# Reading the interface of a histidine kinase minibinder

The starting design is a 68-residue minibinder, modelled against a histidine kinase sequence from Enterobacteriaceae. Its second helix makes most of the contact, with help from the first helix and nearby loops.

Target: MSVRVADEVFILPLNAVMESLQPREADLHPLAGGERVLEVRGEYLPIVELWKVFNVAGAKTEATQGIVVILQSGGRRYALLVDQLIGSTPGCG

Starting design: MARRRFRLTSRTKATLRKLLEKPPYAPVLYIIVEMLLERAREQGNEEAIRELEEIKRELERRYGRILQ

A model of the two together, with the target as the first chain:
Amino acid sequence: MSVRVADEVFILPLNAVMESLQPREADLHPLAGGERVLEVRGEYLPIVELWKVFNVAGAKTEATQGIVVILQSGGRRYALLVDQLIGSTPGCG
Amino acid sequence: MARRRFRLTSRTKATLRKLLEKPPYAPVLYIIVEMLLERAREQGNEEAIRELEEIKRELERRYGRILQ
Repeated sequence: MSVRVADEVFILPLNAVMESLQPREADLHPLAGGERVLEVRGEYLPIVELWKVFNVAGAKTEATQGIVVILQSGGRRYALLVDQLIGSTPGCG
Repeated sequence: MARRRFRLTSRTKATLRKLLEKPPYAPVLYIIVEMLLERAREQGNEEAIRELEEIKRELERRYGRILQ
């Protein structure tokens, strides 16, 4: 699965990808310390903002304007925020 | 936005190191480091490869049981 963060394209391992969605403001919950979690079907997932990790300019910093890819690894789930998914791949998923 | 070279900046390295100190983030950090390694290898950026592999080895050293 290819994703865009600002002007860079990265490949996520498909075996870790559960689903993707556009987050809604109602599903974003602030925590103490200023971090946020994403509520998905009654579960609260930590949000990892790639633009923040990579310290890049030009990315979409508002979560509701981007796409969240739900990852599962090490028995945990994470909400990875990217700008967009690249390419429509039939049968993927 | 011409072809920008993949660069592992000091700020990115600092952010990766901060996440390394947080055990719950180890699995997602491992995925992120692998994503960055793929970009660095594609561009032949030997310095970035070396630095990212160091972080990857530290992840395995600290959290090997969690990572699989």

Binder residues Y25, P27, V28, I31, I32, M35 and L36 cover a largely hydrophobic target surface that includes F10, V48, F54, L71 and Y78. Binder R4 and K22 form salt bridges with target D7 and E35, respectively.

Every structure and outcome here comes from computer prediction, with nothing measured in an experiment. Each candidate makes several changes to the binder and is compared with the incumbent, the best design so far.

## Candidate 1

How does the design fare with I31Q, E38R and I66Y?

It is a far poorer predicted binder, with no reliable pose. Only I31 had a substantial contact, against target P13 and L71. A polar amide may suit that nonpolar patch badly, though the changes are not tested separately.

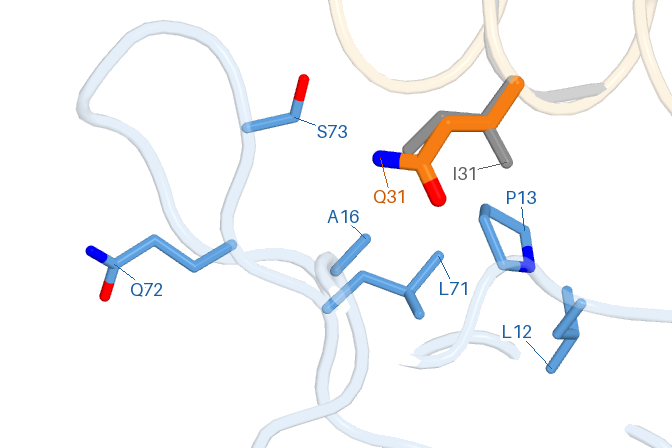
I31Q overlaid on the earlier pose near target P13 and L71, with the old side chain gray, the new one orange and target residues blue. In every panel, a dashed line is a polar contact in that particular model; a bond that most other predictions lack is treated as absent in the text.

## Candidate 2

What follows from T12S, P27A and E38W?

The candidate ranks lower. S12 keeps the hydrogen bond to the backbone of target F54 but loses the packing against it. Where proline touched target S73, G74 and Y78, alanine reaches only S73. These losses may outweigh the new contacts of W38 with target F10 and I11.

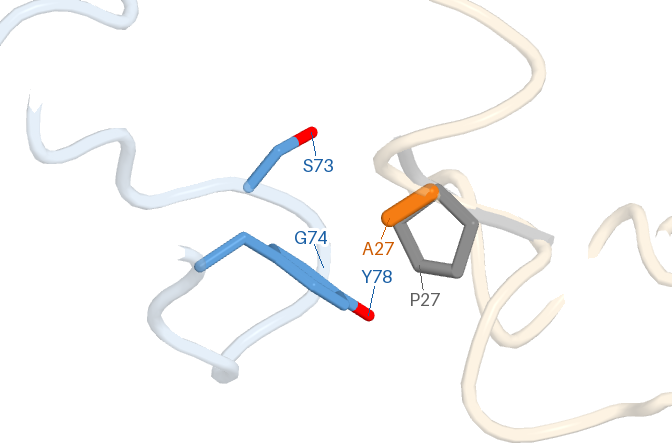
P27A beside target S73, G74 and Y78.

## Candidate 3

What is the effect of F6M, R11K and P24I?

The set is predicted to be neutral. Position 6 still has no steady partner, and K11 rests on target N55 as arginine did. I24 adds contact with target R76 and keeps the hydrogen bond to target Y78, which comes from the binder's backbone.

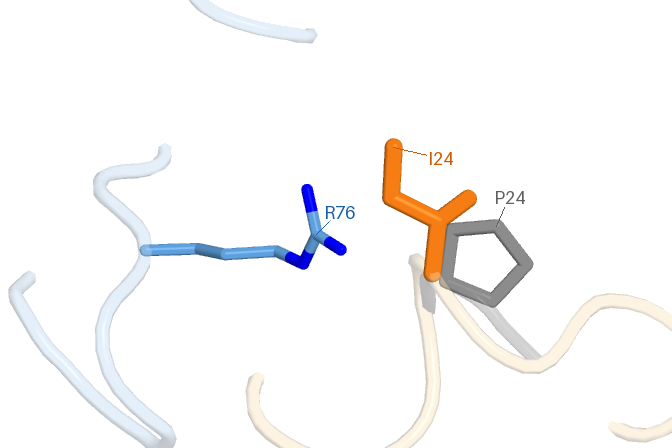
P24I beside target R76.

## Candidate 4

Where do P27A and R39V leave the design?

They are predicted to destabilize the complex. A27 loses touch with target G74. V39 still meets target F10, but its side chain cannot replace arginine's hydrogen bond to the backbone of target V9. Either loss could matter.

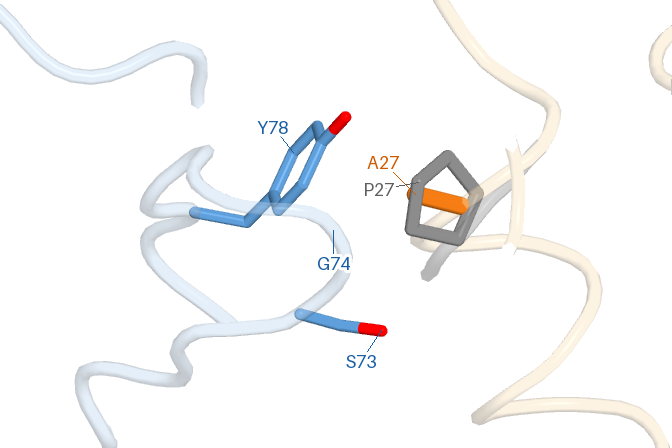
P27A with target S73, G74 and Y78.

## Candidate 5

How do Y25R and R39Y compare with the incumbent?

They rank far lower, and no dependable pose emerges. Y25 lay against target V48, a nonpolar partner that offers little to a charge. Tyrosine at 39 may also lack the flexibility to reach the backbone of target V9.

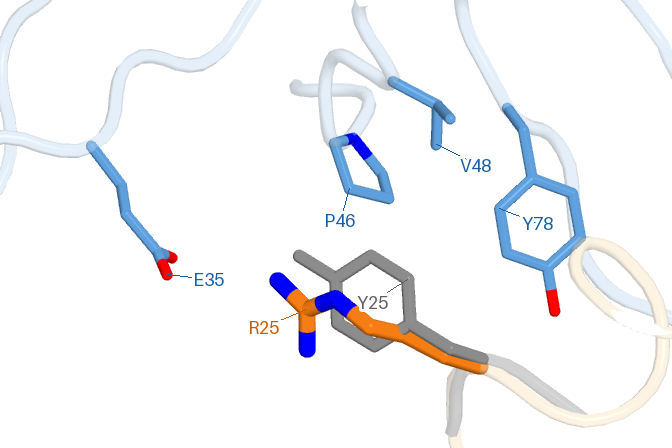
Y25R overlaid on the earlier pose, near target E35, P46, V48 and Y78.

## Candidate 6

What happens with F6W, R11K and T12V?

The candidate is a better predicted binder and becomes the incumbent. Phenylalanine had no steady contact, whereas W6 lies against target E8 and F10 and hydrogen-bonds through its backbone to E8. It also bonds to the backbone of target F54, as an indole NH can. V12 gives up threonine's bond to F54 but keeps the packing, and K11 stays on target N55. Tryptophan is the likeliest contributor, though it is not isolated.

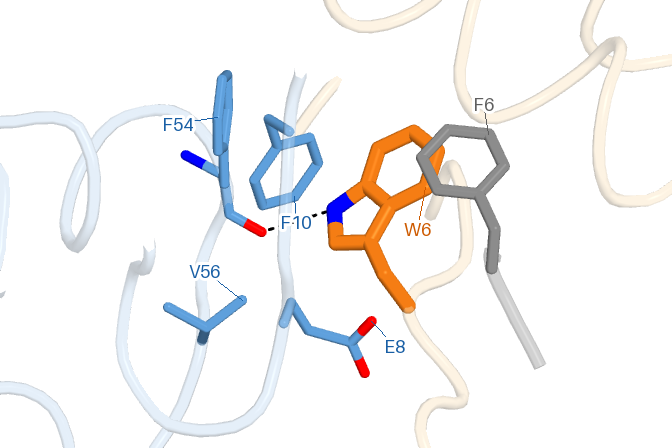
F6W among target E8, F10, F54 and V56.

## Candidate 7

What comes of R5A, L16D and P24K?

They are predicted to be strongly deleterious, leaving no trustworthy pose. R5 only grazed target E8, and L16 only grazed target V53. Aspartate may be costly in that nonpolar setting, and K24 may be repelled by target R76, but neither idea can be checked without a pose.

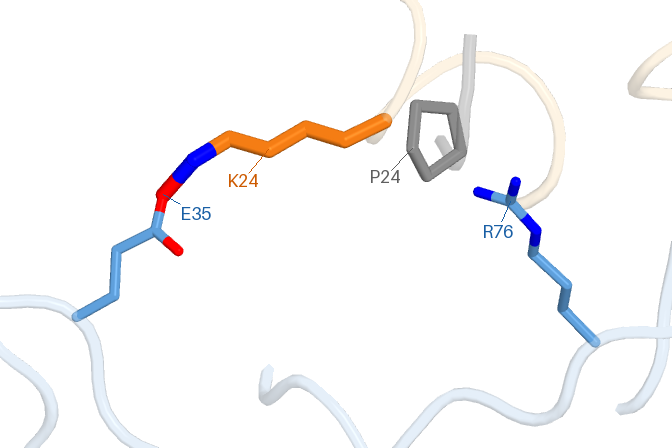
P24K near target E35 and R76.

## Candidate 8

How does a candidate carrying W6F, I31K and L36V rank?

It ranks far lower and cannot be placed with confidence. Phenylalanine lacks tryptophan's side-chain hydrogen-bond donor, and valine shortens the residue that touched target F10 and F54. The starting design had a pose with F6, so suspicion falls more on the other changes, especially a charge facing target P13 and L71.

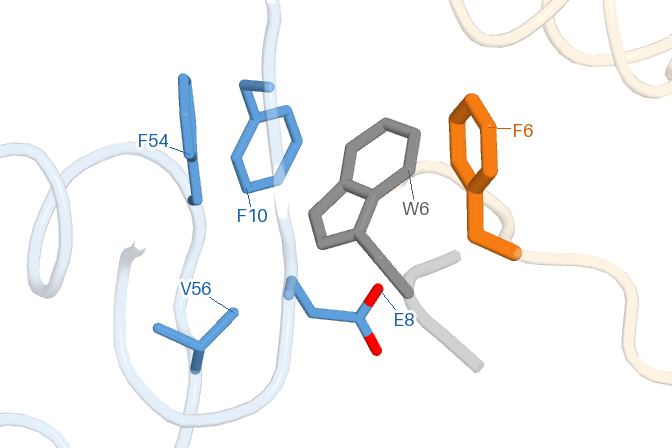
W6F overlaid on the earlier pose, near target E8, F10, F54 and V56.

## Candidate 9

What do L36A and R39K do together?

They are predicted to stabilize the complex, and both are carried forward. A36 leaves target F10 but still touches target F54. K39 keeps the incumbent arginine's salt bridge with target E8 and its contact with F10, and adds a hydrogen bond to the backbone of target V9. Binder L19 now meets target V53, while binder I32 leaves target L50. The smaller side chains may let the helix settle differently.

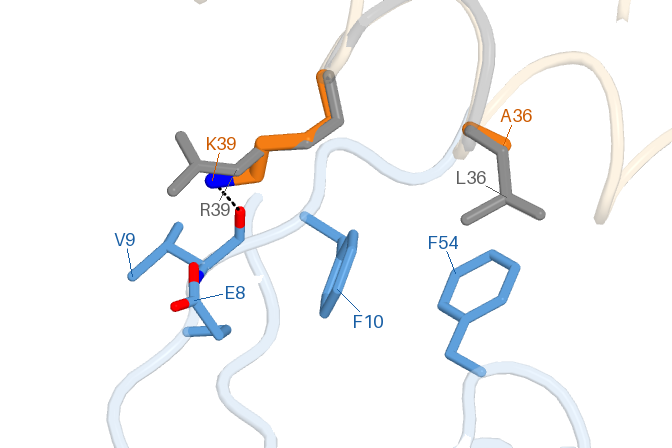
R39K and L36A with target E8, V9, F10 and F54.

## Candidate 10

What is the result of R4F, L16T and E38A?

The combination is computed to be strongly unfavorable. A38 loses glutamate's contact with target I11, and F4 loses a marginal approach to target D7 and E8. T16, like leucine, just brushes target V53. Such small differences do not explain so large a drop.

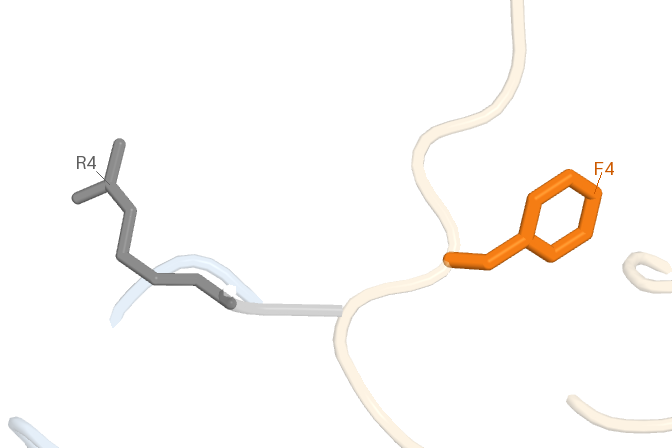
R4F, with the old binder overlaid on the new pose and no target residue close enough to draw.

## Candidate 11

How do L16F, V28W and K39V play out?

The candidate is a poorer predicted binder. F16 presses on target V53 and F54, and W28 also reaches V53, but binder T15 and M35's helix-1 neighbor L19 no longer touch it. Binder P24 loses its bond to target Y78, so the added bulk may displace existing contacts. V39 also forfeits the salt bridge with target E8 and the bond to target V9.

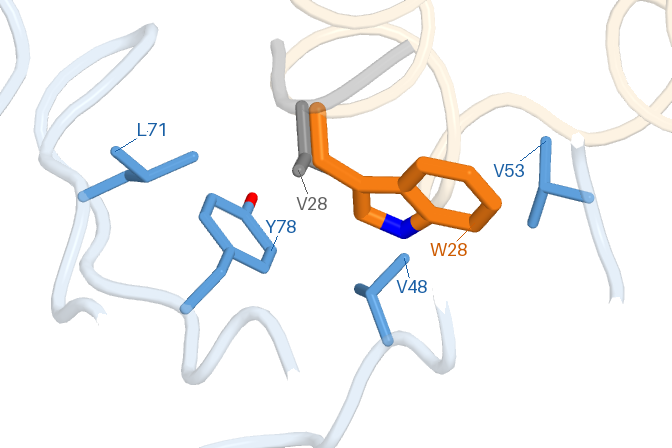
V28W among target V48, V53, L71 and Y78.

## Candidate 12

What about K11N with A36G?

The pair is computed to be neutral, so the incumbent stays. N11 hardly reaches target N55, and G36 hardly reaches target F54, while binder I32 regains target L50. Neither faded contact appears essential.

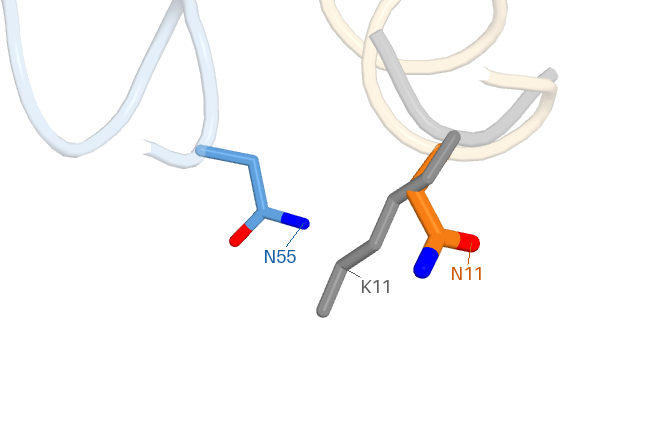
K11N beside target N55.

## Candidate 13

What do W6E and V12A bring?

They are predicted to be strongly deleterious. A12 still touches target F54, but E6 keeps none of tryptophan's contacts with target E8, F10 and F54. Binder M35 and E38 also lose target I11. Removing the ring and placing an acid near E8 is the more plausible cause.

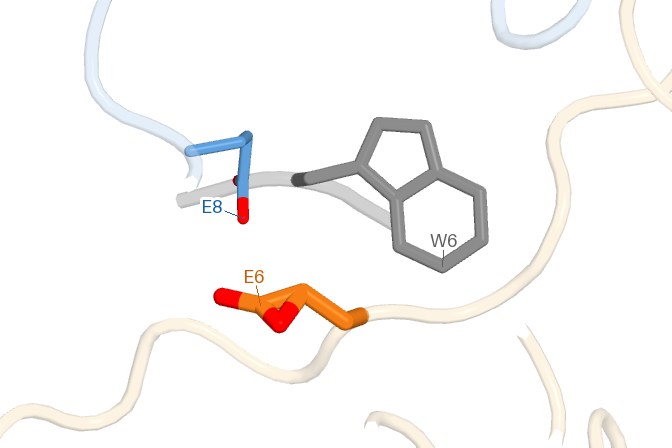
W6E near target E8, with the old binder overlaid on the new pose.

## Candidate 14

Where does a candidate with Y30R and E38H land?

It ranks level with the incumbent and is not kept. R30 makes a hydrogen bond to target S73, where tyrosine had no steady partner, yet no gain follows. H38 rests on target I11 as glutamate did, suggesting that this contact needs no negative charge.

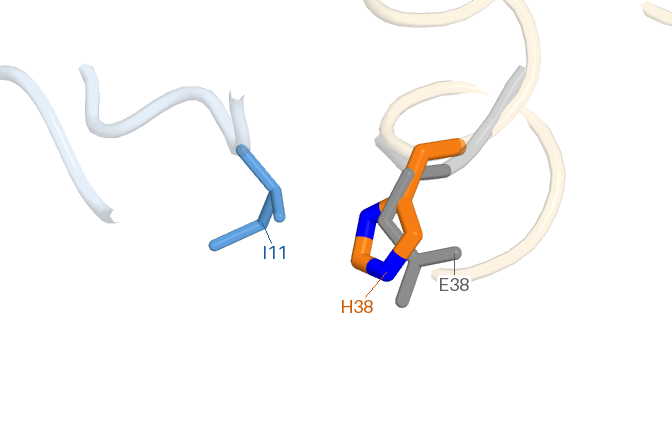
E38H beside target I11.

## Candidate 15

What follows from M1N, L19M and P24S?

They are predicted to be beneficial, giving a new incumbent. Position 1 stays free of steady contacts, M19 takes over leucine's contact with target V53, and S24 keeps the backbone bond to target Y78. Binder Y25 loses target V48, and binder P27 loses a bond to target S73. The contacts do not account for the gain.

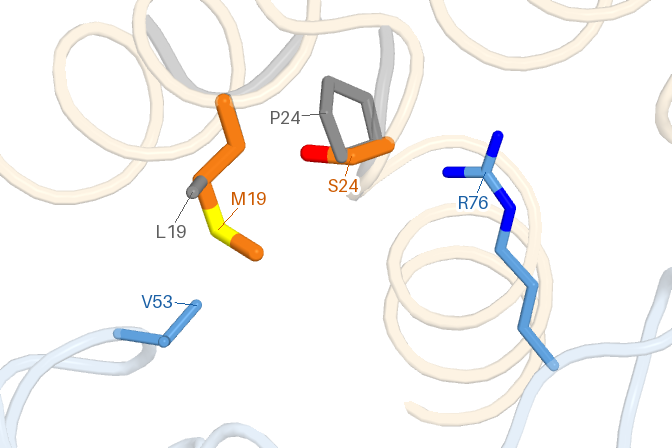
P24S and L19M with target V53 and R76.

## Candidate 16

How does the design respond to Y30R, E34M and G64P?

The changes are predicted to be neutral. None of these positions had a steady contact before, and afterward only M34 skims target P13. They seem to lie outside the working interface.

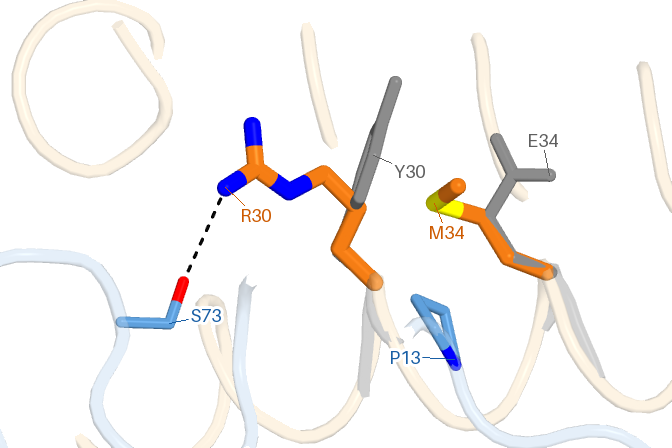
E34M and Y30R with target P13 and S73.

## Candidate 17

What is the effect of V28A, A36L and E42K?

The candidate is a much poorer predicted binder. A28 loses target Y78 and scarcely touches target V48. L36 regains target F10, but binder W6 stops packing against target F54, and binder R5 and S24 lose their backbone bonds to the target. K42 remains marginal near target I11. A gap at 28 and extra bulk at 36 may together shift the helix.

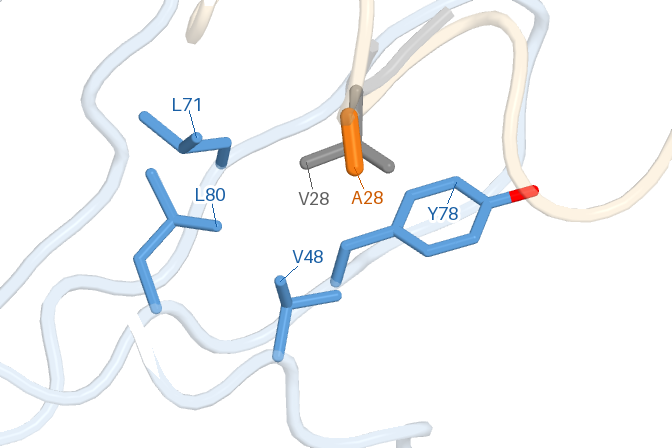
V28A among target V48, L71, Y78 and L80.

## The final design and what the target wants

Candidate 15 is the best overall, a far better predicted binder than the start, with a confidently modelled interface. It carries M1N, F6W, R11K, T12V, L19M, P24S, L36A and R39K.

Final design: NARRRWRLTSKVKATLRKMLEKPSYAPVLYIIVEMALEKAREQGNEEAIRELEEIKRELERRYGRILQ

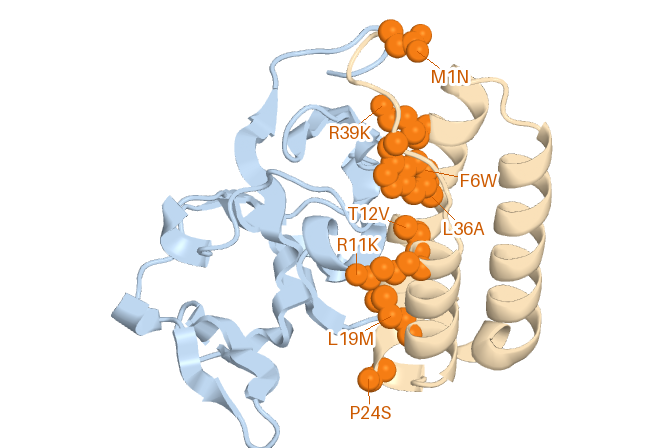
The final complex, with the target pale blue, the binder pale orange and side chains that differ from the start as orange spheres.

Because changes come in groups, each preference is an inference. The predictions favor tryptophan at binder position 6, spanning target E8, F10 and F54, and lysine at 39, pairing with target E8 and the V9 backbone.

Between them, the predictions favor nonpolar side chains of fitting size: proline at 27 against target S73, G74 and Y78, valine at 28 against target V48 and Y78, and isoleucine at 31 against target P13, A16 and L71. Binder V12, I32 and a small residue at 36 cover target F54. Binder T15 and M19 meet target V53, binder M35 meets target I11 and L12, and binder K22 keeps its salt bridge with target E35.

Binder positions 11, 30, 34 and 64 appear tolerant of the changes tried. The predictions argue against polar or charged residues at 31, an acid at 6, alanine at 27, alanine or tryptophan at 28, valine or tyrosine at 39, and the replacements tried for L16.